Redesigning a nanobody against a Curtobacterium PadR family regulator

The target, a PadR family transcriptional regulator from an unclassified Curtobacterium: MDAIQRVTRPTASVLETMLGHRQPMWGLRLAKETSLAPATVYSLLARLERAGVVASSWEEETERPGPRRRLYELTQDGAIVAAAAVRAYAAKGTRAPRAAGLAGRTQ

The starting nanobody, numbered sequentially along the chain: QVQLVESGGGLVQAGGSLRLSCAASGIFDAIITVAWYRQDPGKQRALVARIGNFGNTYYDDSVKGRFTISRDNAKNTVHLQMNSLKPEDTAVYYCNAATYDTKPDYWGQGTQVTVSS

In silico complex, binder last:
Amino acid sequence: MDAIQRVTRPTASVLETMLGHRQPMWGLRLAKETSLAPATVYSLLARLERAGVVASSWEEETERPGPRRRLYELTQDGAIVAAAAVRAYAAKGTRAPRAAGLAGRTQ
Amino acid sequence: QVQLVESGGGLVQAGGSLRLSCAASGIFDAIITVAWYRQDPGKQRALVARIGNFGNTYYDDSVKGRFTISRDNAKNTVHLQMNSLKPEDTAVYYCNAATYDTKPDYWGQGTQVTVSS
Repeated sequence: MDAIQRVTRPTASVLETMLGHRQPMWGLRLAKETSLAPATVYSLLARLERAGVVASSWEEETERPGPRRRLYELTQDGAIVAAAAVRAYAAKGTRAPRAAGLAGRTQ
Repeated sequence: QVQLVESGGGLVQAGGSLRLSCAASGIFDAIITVAWYRQDPGKQRALVARIGNFGNTYYDDSVKGRFTISRDNAKNTVHLQMNSLKPEDTAVYYCNAATYDTKPDYWGQGTQVTVSS
């Protein structure tokens, strides 16, 4: 399991969301919960899967109409690495300007 | 260890408001996300709203625009402002915290919200 200690904010958000759920999720749900574009989420998930942090599987056969969905979850070792990465990201953001950043002055 | 205590539930008329609070004690800086779940009789708990360490929020579609989750790190509390309440919002509401540890999440005891027509 490779280290992912210097993650970007989008990656930290995806990992934080997956740590909060602890159940397999499809990518569009992750995009909705993180407010990231679906393409960004799928790119992050592909990288995380190659690194062994995330694994994917197909939804089991259902009577629900439509195609089966691809589900993503943290691997056992991936959850440990993800928690460390999110904690490290949060720590370097010990920041006075959180409210200022949220105010979006240049919107 | 983290202990969660909910408050602010009760009986309210439809159209009214309630403010739920979740007070965390213990190692608060170990918390990644705090969420509110609801449980209807005979059903599994369902996510209502979540707030993370980066200020990101999520709302179930059924409450979006009516409920607001907020976090007060100075007081180690998370609030759920519930406006425009409907009888369908009647449920036991639970506070949930996920931590940086790989252990299971922490849960409060729950607080009853009852909305009368």

All structures here were modeled, so every effect on binding is a prediction rather than a measurement.

The first step swapped the nanobody's Arg50→Gln, Gly52→Arg and Asn53→Lys in CDR2, and Tyr100→Met in CDR3. On the target, Arg50 had bonded to His21 and Glu33, Gly52 and Asn53 had met Glu16, and Tyr100 had rested on Val86 and Arg87. Predicted affinity fell sharply. No reliable binding mode emerged, though giving up both a salt bridge and an aromatic ring may have contributed.

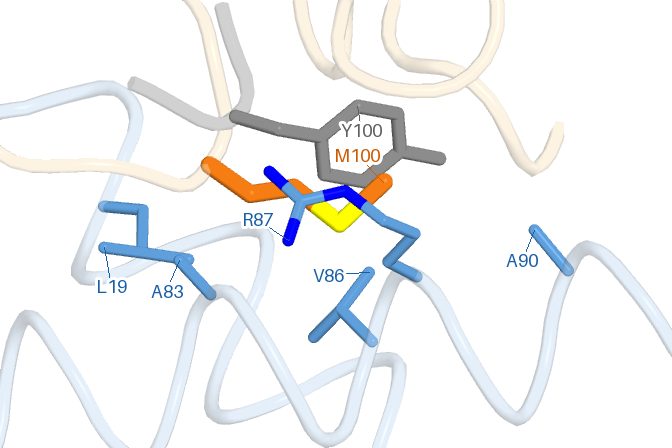
Tyr100→Met near target Leu19, Ala83, Val86 and Arg87, with the old side chain gray, the new one orange and target residues blue. These views use one predicted model apiece and draw its polar contacts as dashes; the text goes by what most predictions agree on, which may be fewer bonds.

The second step paired Phe54→Leu with Thr102→Val. Phe54 had lain against the target's helices at Ala12, Ser13, Glu16, Tyr89 and Ala90, and Thr102 against Ile80. The pair was expected to enhance affinity and became the working design. Leu54 kept most of that packing and added a backbone hydrogen bond to target Glu16, while Val102 moved onto Ala79. Leucine may fit this largely nonpolar patch more comfortably, although neither swap was tested alone.

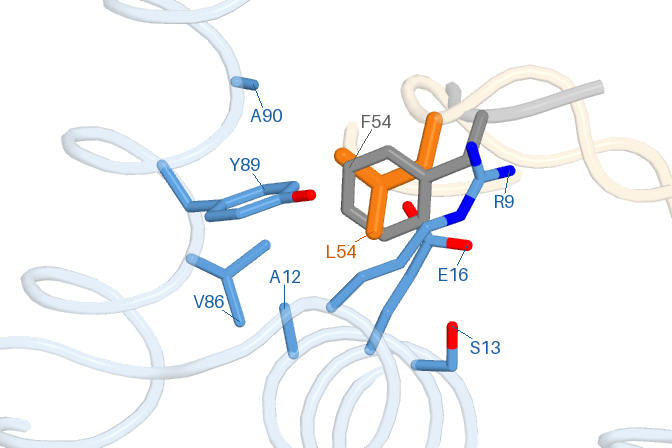
Phe54→Leu among target Arg9, Ala12, Glu16, Tyr89 and Ala90.

Next came Gly52→Tyr, Asn53→Phe and Tyr58→Asn, all in CDR2. The first two positions had bordered target Glu16, and Tyr58 had covered Lys32 and Glu33. Computed binding went down. Tyr52 reached target Thr17 and His21, and Phe53 reached Ala90, but the nanobody shifted. Asn58 left target Lys32 uncovered, and framework Asp61 lost its salt bridge to that lysine, perhaps outweighing the gains.

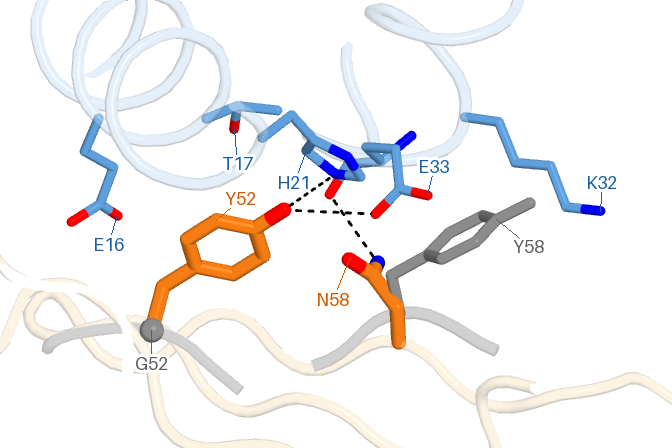
Gly52→Tyr and Tyr58→Asn beside target Glu16, Thr17, His21, Lys32 and Glu33.

The fourth step combined Ile32→Thr, Gly52→Glu, Leu54→Gly and Tyr58→His. Ile32, in CDR1, had touched target Glu16 and Leu19, while the others had faced Glu16, the Ala12 patch and Lys32, respectively. This variant was predicted to bind far more weakly and had no dependable placement. It had plausibly shed too much hydrophobic surface while putting an acid beside target Glu16.

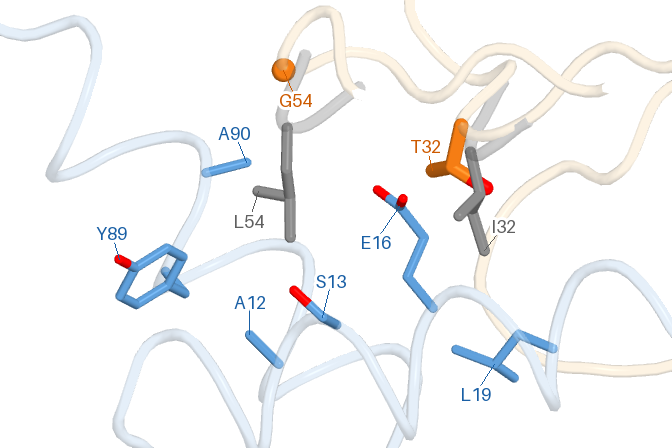
Leu54→Gly and Ile32→Thr overlaid on the earlier pose, with target Ala12, Glu16, Leu19 and Tyr89.

In the fifth step, Gly52→Leu replaced the glycine skimming target Glu16, and Tyr100→Gln replaced the ring on Val86 and Arg87. Together they were predicted to diminish binding greatly. The complex could not be modeled with confidence; glutamine may be a poor substitute for a flat ring there.

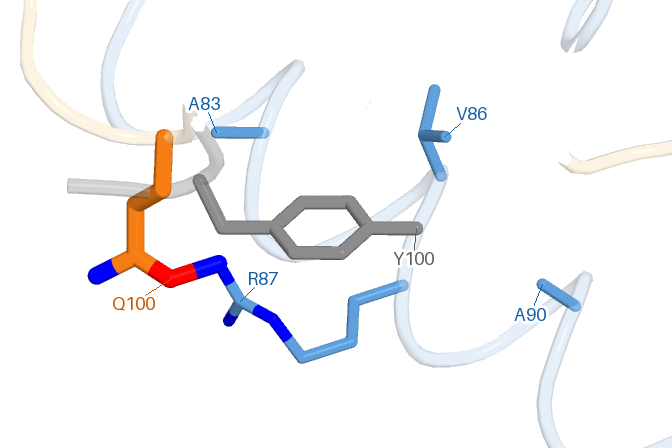
Tyr100→Gln beside target Ala83, Val86, Arg87 and Ala90.

The sixth step joined Gly52→Tyr and Tyr58→Asn with Tyr100→Phe and Val102→Thr. The old residues had met target Glu16, Lys32 and Glu33, Val86 and Arg87, and Ala79, in that order. Predicted affinity fell. Phe100 extended to target Leu19 and Ala83, but the pose moved, Thr102 left Ala79, and the nanobody's Arg50 lost its salt bridge to Glu33. Those losses may have cost more than the added packing returned.

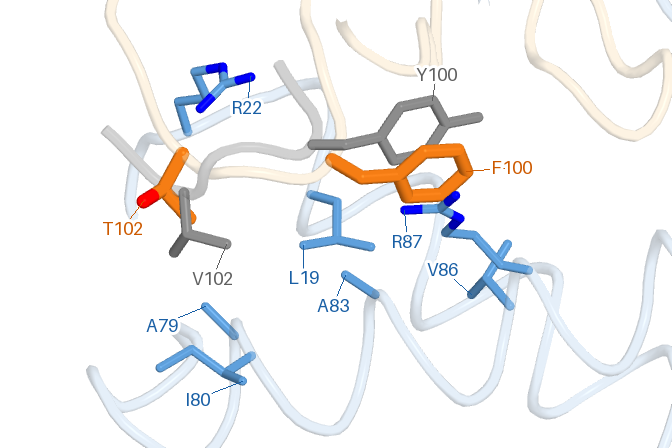
Tyr100→Phe and Val102→Thr with target Leu19, Arg22, Ala79, Val86 and Arg87.

The seventh step made Leu54→Arg, Tyr58→Glu and Tyr100→Lys, at positions packed around target Ala12, Lys32 and Val86, respectively. Computed binding dropped steeply, leaving no credible complex. Burying charges where hydrophobic side chains had sat was probably too costly.

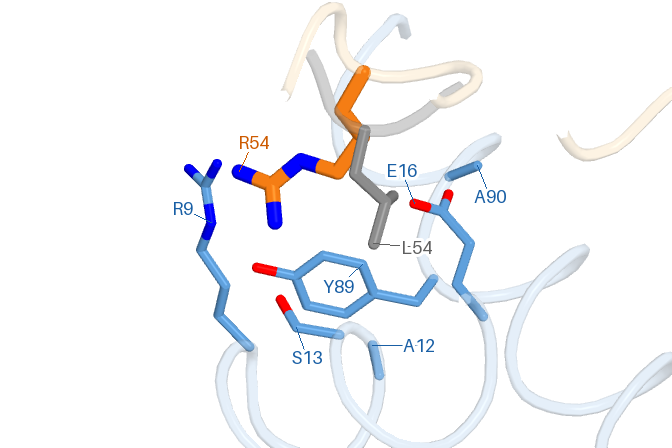
Leu54→Arg superimposed on the earlier pose, near target Arg9, Ala12, Glu16 and Tyr89.

The eighth step tried Arg50→Tyr, Asn56→Thr, Ala98→Lys and Tyr100→Phe. On the target, Arg50 had paired with Glu33, Asn56 had hydrogen-bonded to Arg9 and Ser13, Ala98 had grazed Leu19 and Gly20, and Tyr100 had covered Val86 and Arg87. The set was expected to reduce affinity. Tyr50 found target Gly20 and His21, but the salt bridges to Glu33 and Lys32 disappeared as the nanobody moved. Lys98 also landed near target Arg22, suggesting charge repulsion.

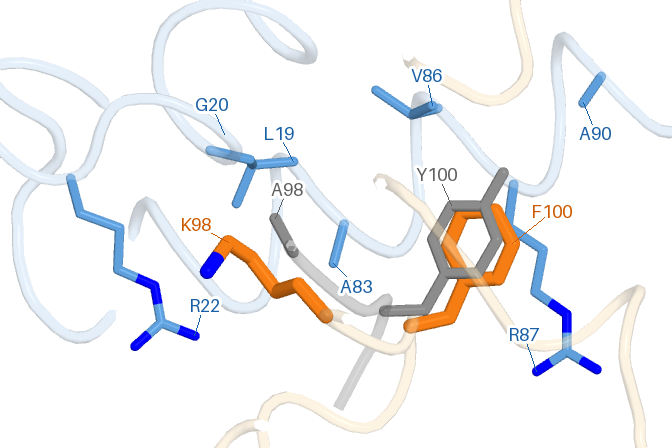
Tyr100→Phe and Ala98→Lys with target Gly20, Arg22, Val86 and Arg87.

The ninth step consisted of Arg50→Lys, Tyr58→Phe, Tyr100→Phe and Asp105→Glu. The original residues had met target Glu33, Lys32 and Glu33, Val86 and Arg87, and, faintly, the stretch around Arg22. The result was predicted to bind more weakly. Lys50 kept the salt bridge, Phe58 kept its packing, and Phe100 traded target Val86 for Ala83, so the contacts offered little explanation.

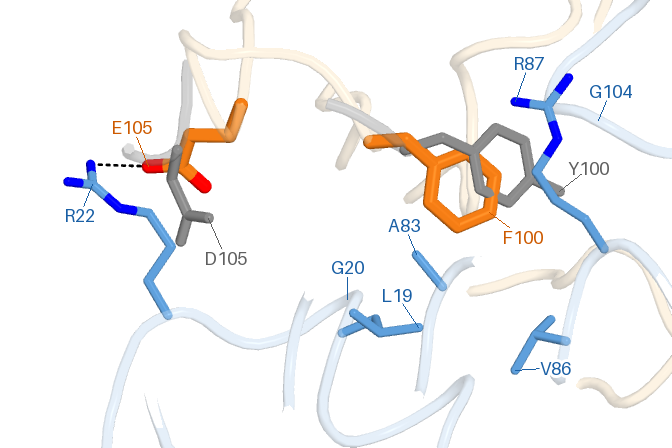
Tyr100→Phe and Asp105→Glu near target Leu19, Arg22, Ala83 and Arg87.

The tenth step brought Ile32→Thr, Thr33→His, Leu54→Phe and Val102→Ile. Both CDR1 residues had leaned on target Glu16, Leu54 on the Ala12 patch, and Val102 on Ala79. Predicted affinity plunged, and the binding mode was unresolved. Since the starting design had accommodated Phe54, the polar CDR1 replacements were plausible culprits.

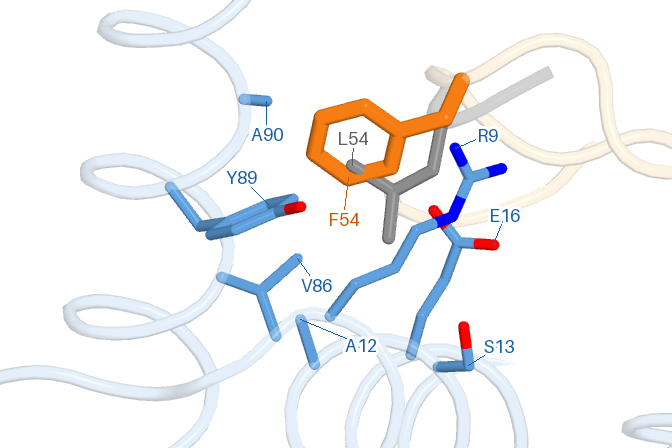
Leu54→Phe placed on the earlier pose, among target Ala12, Glu16, Tyr89 and Ala90.

The eleventh step introduced Ile32→Val, Thr33→Ser, Gly52→Tyr and Thr99→Leu. The first three positions had adjoined target Glu16, with Ile32 also on Leu19, while Thr99 had lacked a steady partner. Computed binding went up, making this the working design. In a shifted pose, Val32 retained its contacts, Tyr52 packed on target Glu16 and Thr17 and hydrogen-bonded to Glu33, and the Leu99 backbone bonded to Arg22. Tyr52 had appeared in two unsuccessful variants, so keeping Tyr58 or trimming CDR1 may have let it help here.

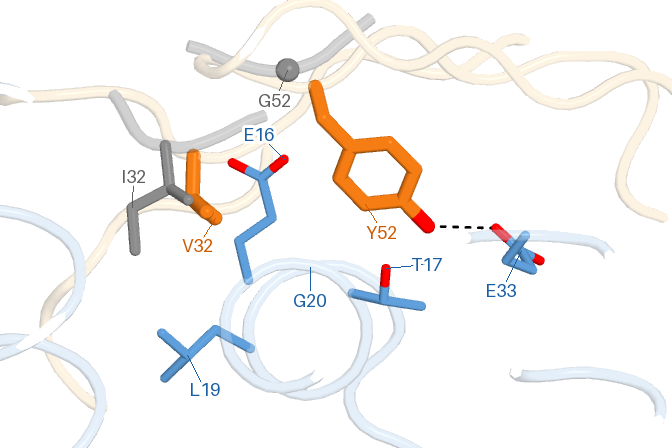
Ile32→Val and Gly52→Tyr against target Glu16, Thr17, Leu19 and Glu33.

The twelfth step made Asn53→Phe, Tyr100→Phe and Asp105→Thr. By then Asn53 only brushed the target, Tyr100 lay on Leu19, Ala83, Val86 and Arg87, and Asp105 formed a salt bridge with Arg22. These swaps were predicted to boost binding and entered the working design. Phe53 packed on target Val86, Ala90 and Ala100 and bonded to Glu16 through its backbone, while Phe100 kept the tyrosine's contacts. The added nonpolar burial may have outweighed the lost salt bridge, though both phenylalanines had also featured in losing combinations.

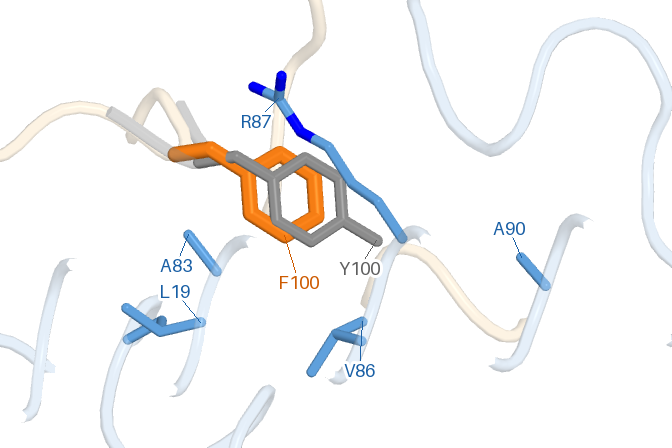
Tyr100→Phe against target Leu19, Ala83, Val86 and Arg87.

In the thirteenth step, Asn56→Trp replaced a hydrogen-bond partner of target Ser13 and Glu16, and Ala98→Gln replaced a residue just reaching Leu19, Gly20 and Arg22. The pair was expected to reduce affinity severely. Trp56 still bonded to target Glu16 and Gln98 packed on Gly20 and Arg22, but the extra bulk apparently displaced the nanobody. CDR1 lost contacts, including Asp29's salt bridge to target Arg87.

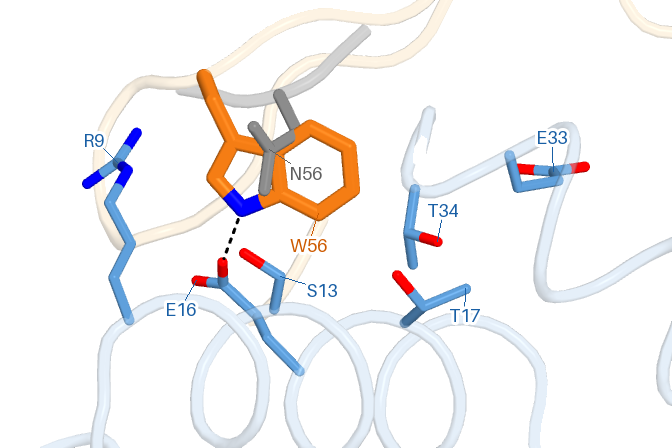
Asn56→Trp near target Arg9, Ser13, Glu16 and Thr17.

The fourteenth step combined Ile27→Phe, Phe28→Ala and Tyr52→Arg. Ile27 had grazed the target's C-terminal tail, Phe28 had packed there on Ala103 and Gly104, and Tyr52 had spanned Glu16, Thr17, Gly20 and Glu33. Computed binding went down a long way. Arg52 formed salt bridges with both target glutamates, but positions 27 and 28 lost touch with the tail, and Leu54 lost its backbone bond to target Arg9. The new charge pairs seemingly could not compensate.

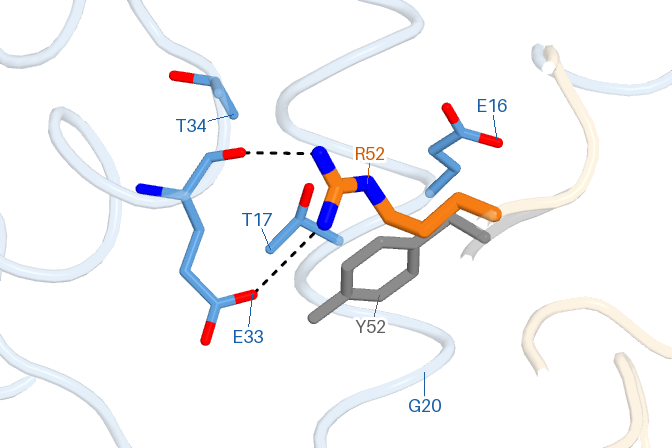
Tyr52→Arg beside target Glu16, Thr17, Gly20 and Glu33.

The fifteenth step tested Asp29→Arg, Leu54→Phe, Phe100→Ser and Pro104→Ala. On the target, Asp29 had paired with Arg87, Leu54 and Phe100 had flanked Val86, and Pro104 had skimmed Arg22. The variant was predicted to bind much more weakly, with no trustworthy pose. Setting a positive charge against target Arg87 while removing the ring beside it was a likely cause.

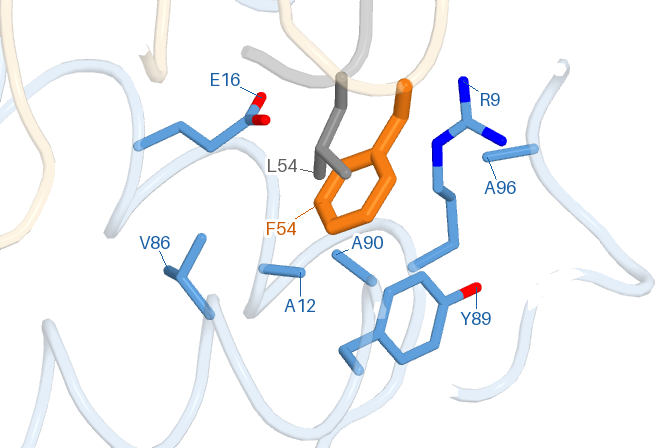
Leu54→Phe with target Arg9, Ala12, Val86, Tyr89 and Ala90.

The sixteenth step made Phe28→Tyr, Arg50→Asp, Leu54→Ser and Phe100→Tyr. The outgoing residues had engaged, respectively, the target's tail, His21 and Glu33, the Ala12 patch, and the surface around Val86. Predicted affinity fell heavily, and no convincing arrangement was found. Asp50 would probably repel target Glu33, and Ser54 would leave the patch underfilled.

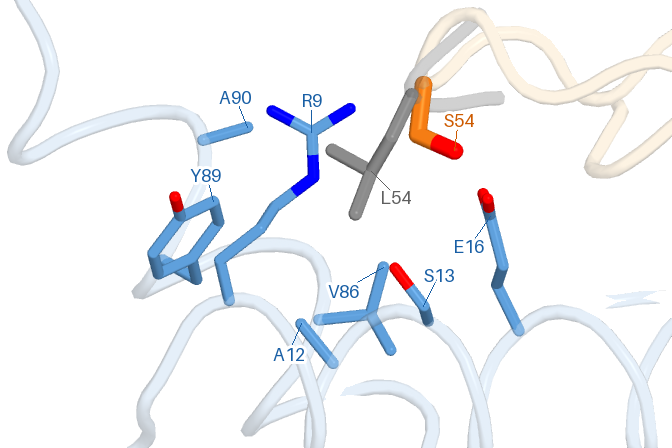
Leu54→Ser mapped onto the earlier pose, near target Ala12, Glu16, Tyr89 and Ala90.

The best design came from the twelfth step and carried Ile32→Val, Thr33→Ser, Gly52→Tyr, Asn53→Phe, Phe54→Leu, Thr99→Leu, Tyr100→Phe, Thr102→Val and Asp105→Thr. It was predicted to bind far more tightly than the starting nanobody, with moderate confidence in the interface.

Its sequence: QVQLVESGGGLVQAGGSLRLSCAASGIFDAIVSVAWYRQDPGKQRALVARIYFLGNTYYDDSVKGRFTISRDNAKNTVHLQMNSLKPEDTAVYYCNAALFDVKPTYWGQGTQVTVSS

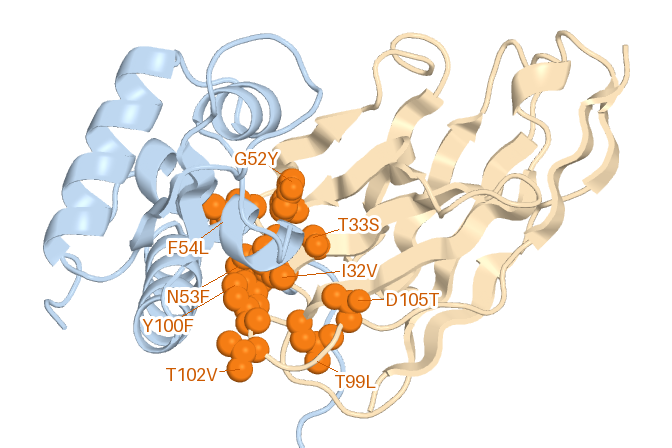
The final complex, with the target pale blue, the nanobody pale orange and the changed side chains as orange spheres.

For this target, the predictions favored hydrophobic packing on the helices, bordered by matched polar contacts. The core was nanobody Leu54 on target Ala12, Tyr89 and Ala90, Phe53 on Val86 and Ala90, an aromatic residue at 100 on Val86 and Arg87, and an aliphatic one at 32 on Leu19. Around it, they favored nanobody Arg50 and Tyr52 at target Glu33, Tyr58 and Asp61 at Lys32, Asn56 at Ser13 and Glu16, Asp29 at Arg87, and Phe28 on the tail. They disfavored combinations that put tiny or charged residues at nanobody position 54, removed the ring at 100, enlarged 56 and 98, or brought like charges together. Because swaps always came in groups, each single-position preference remains an inference.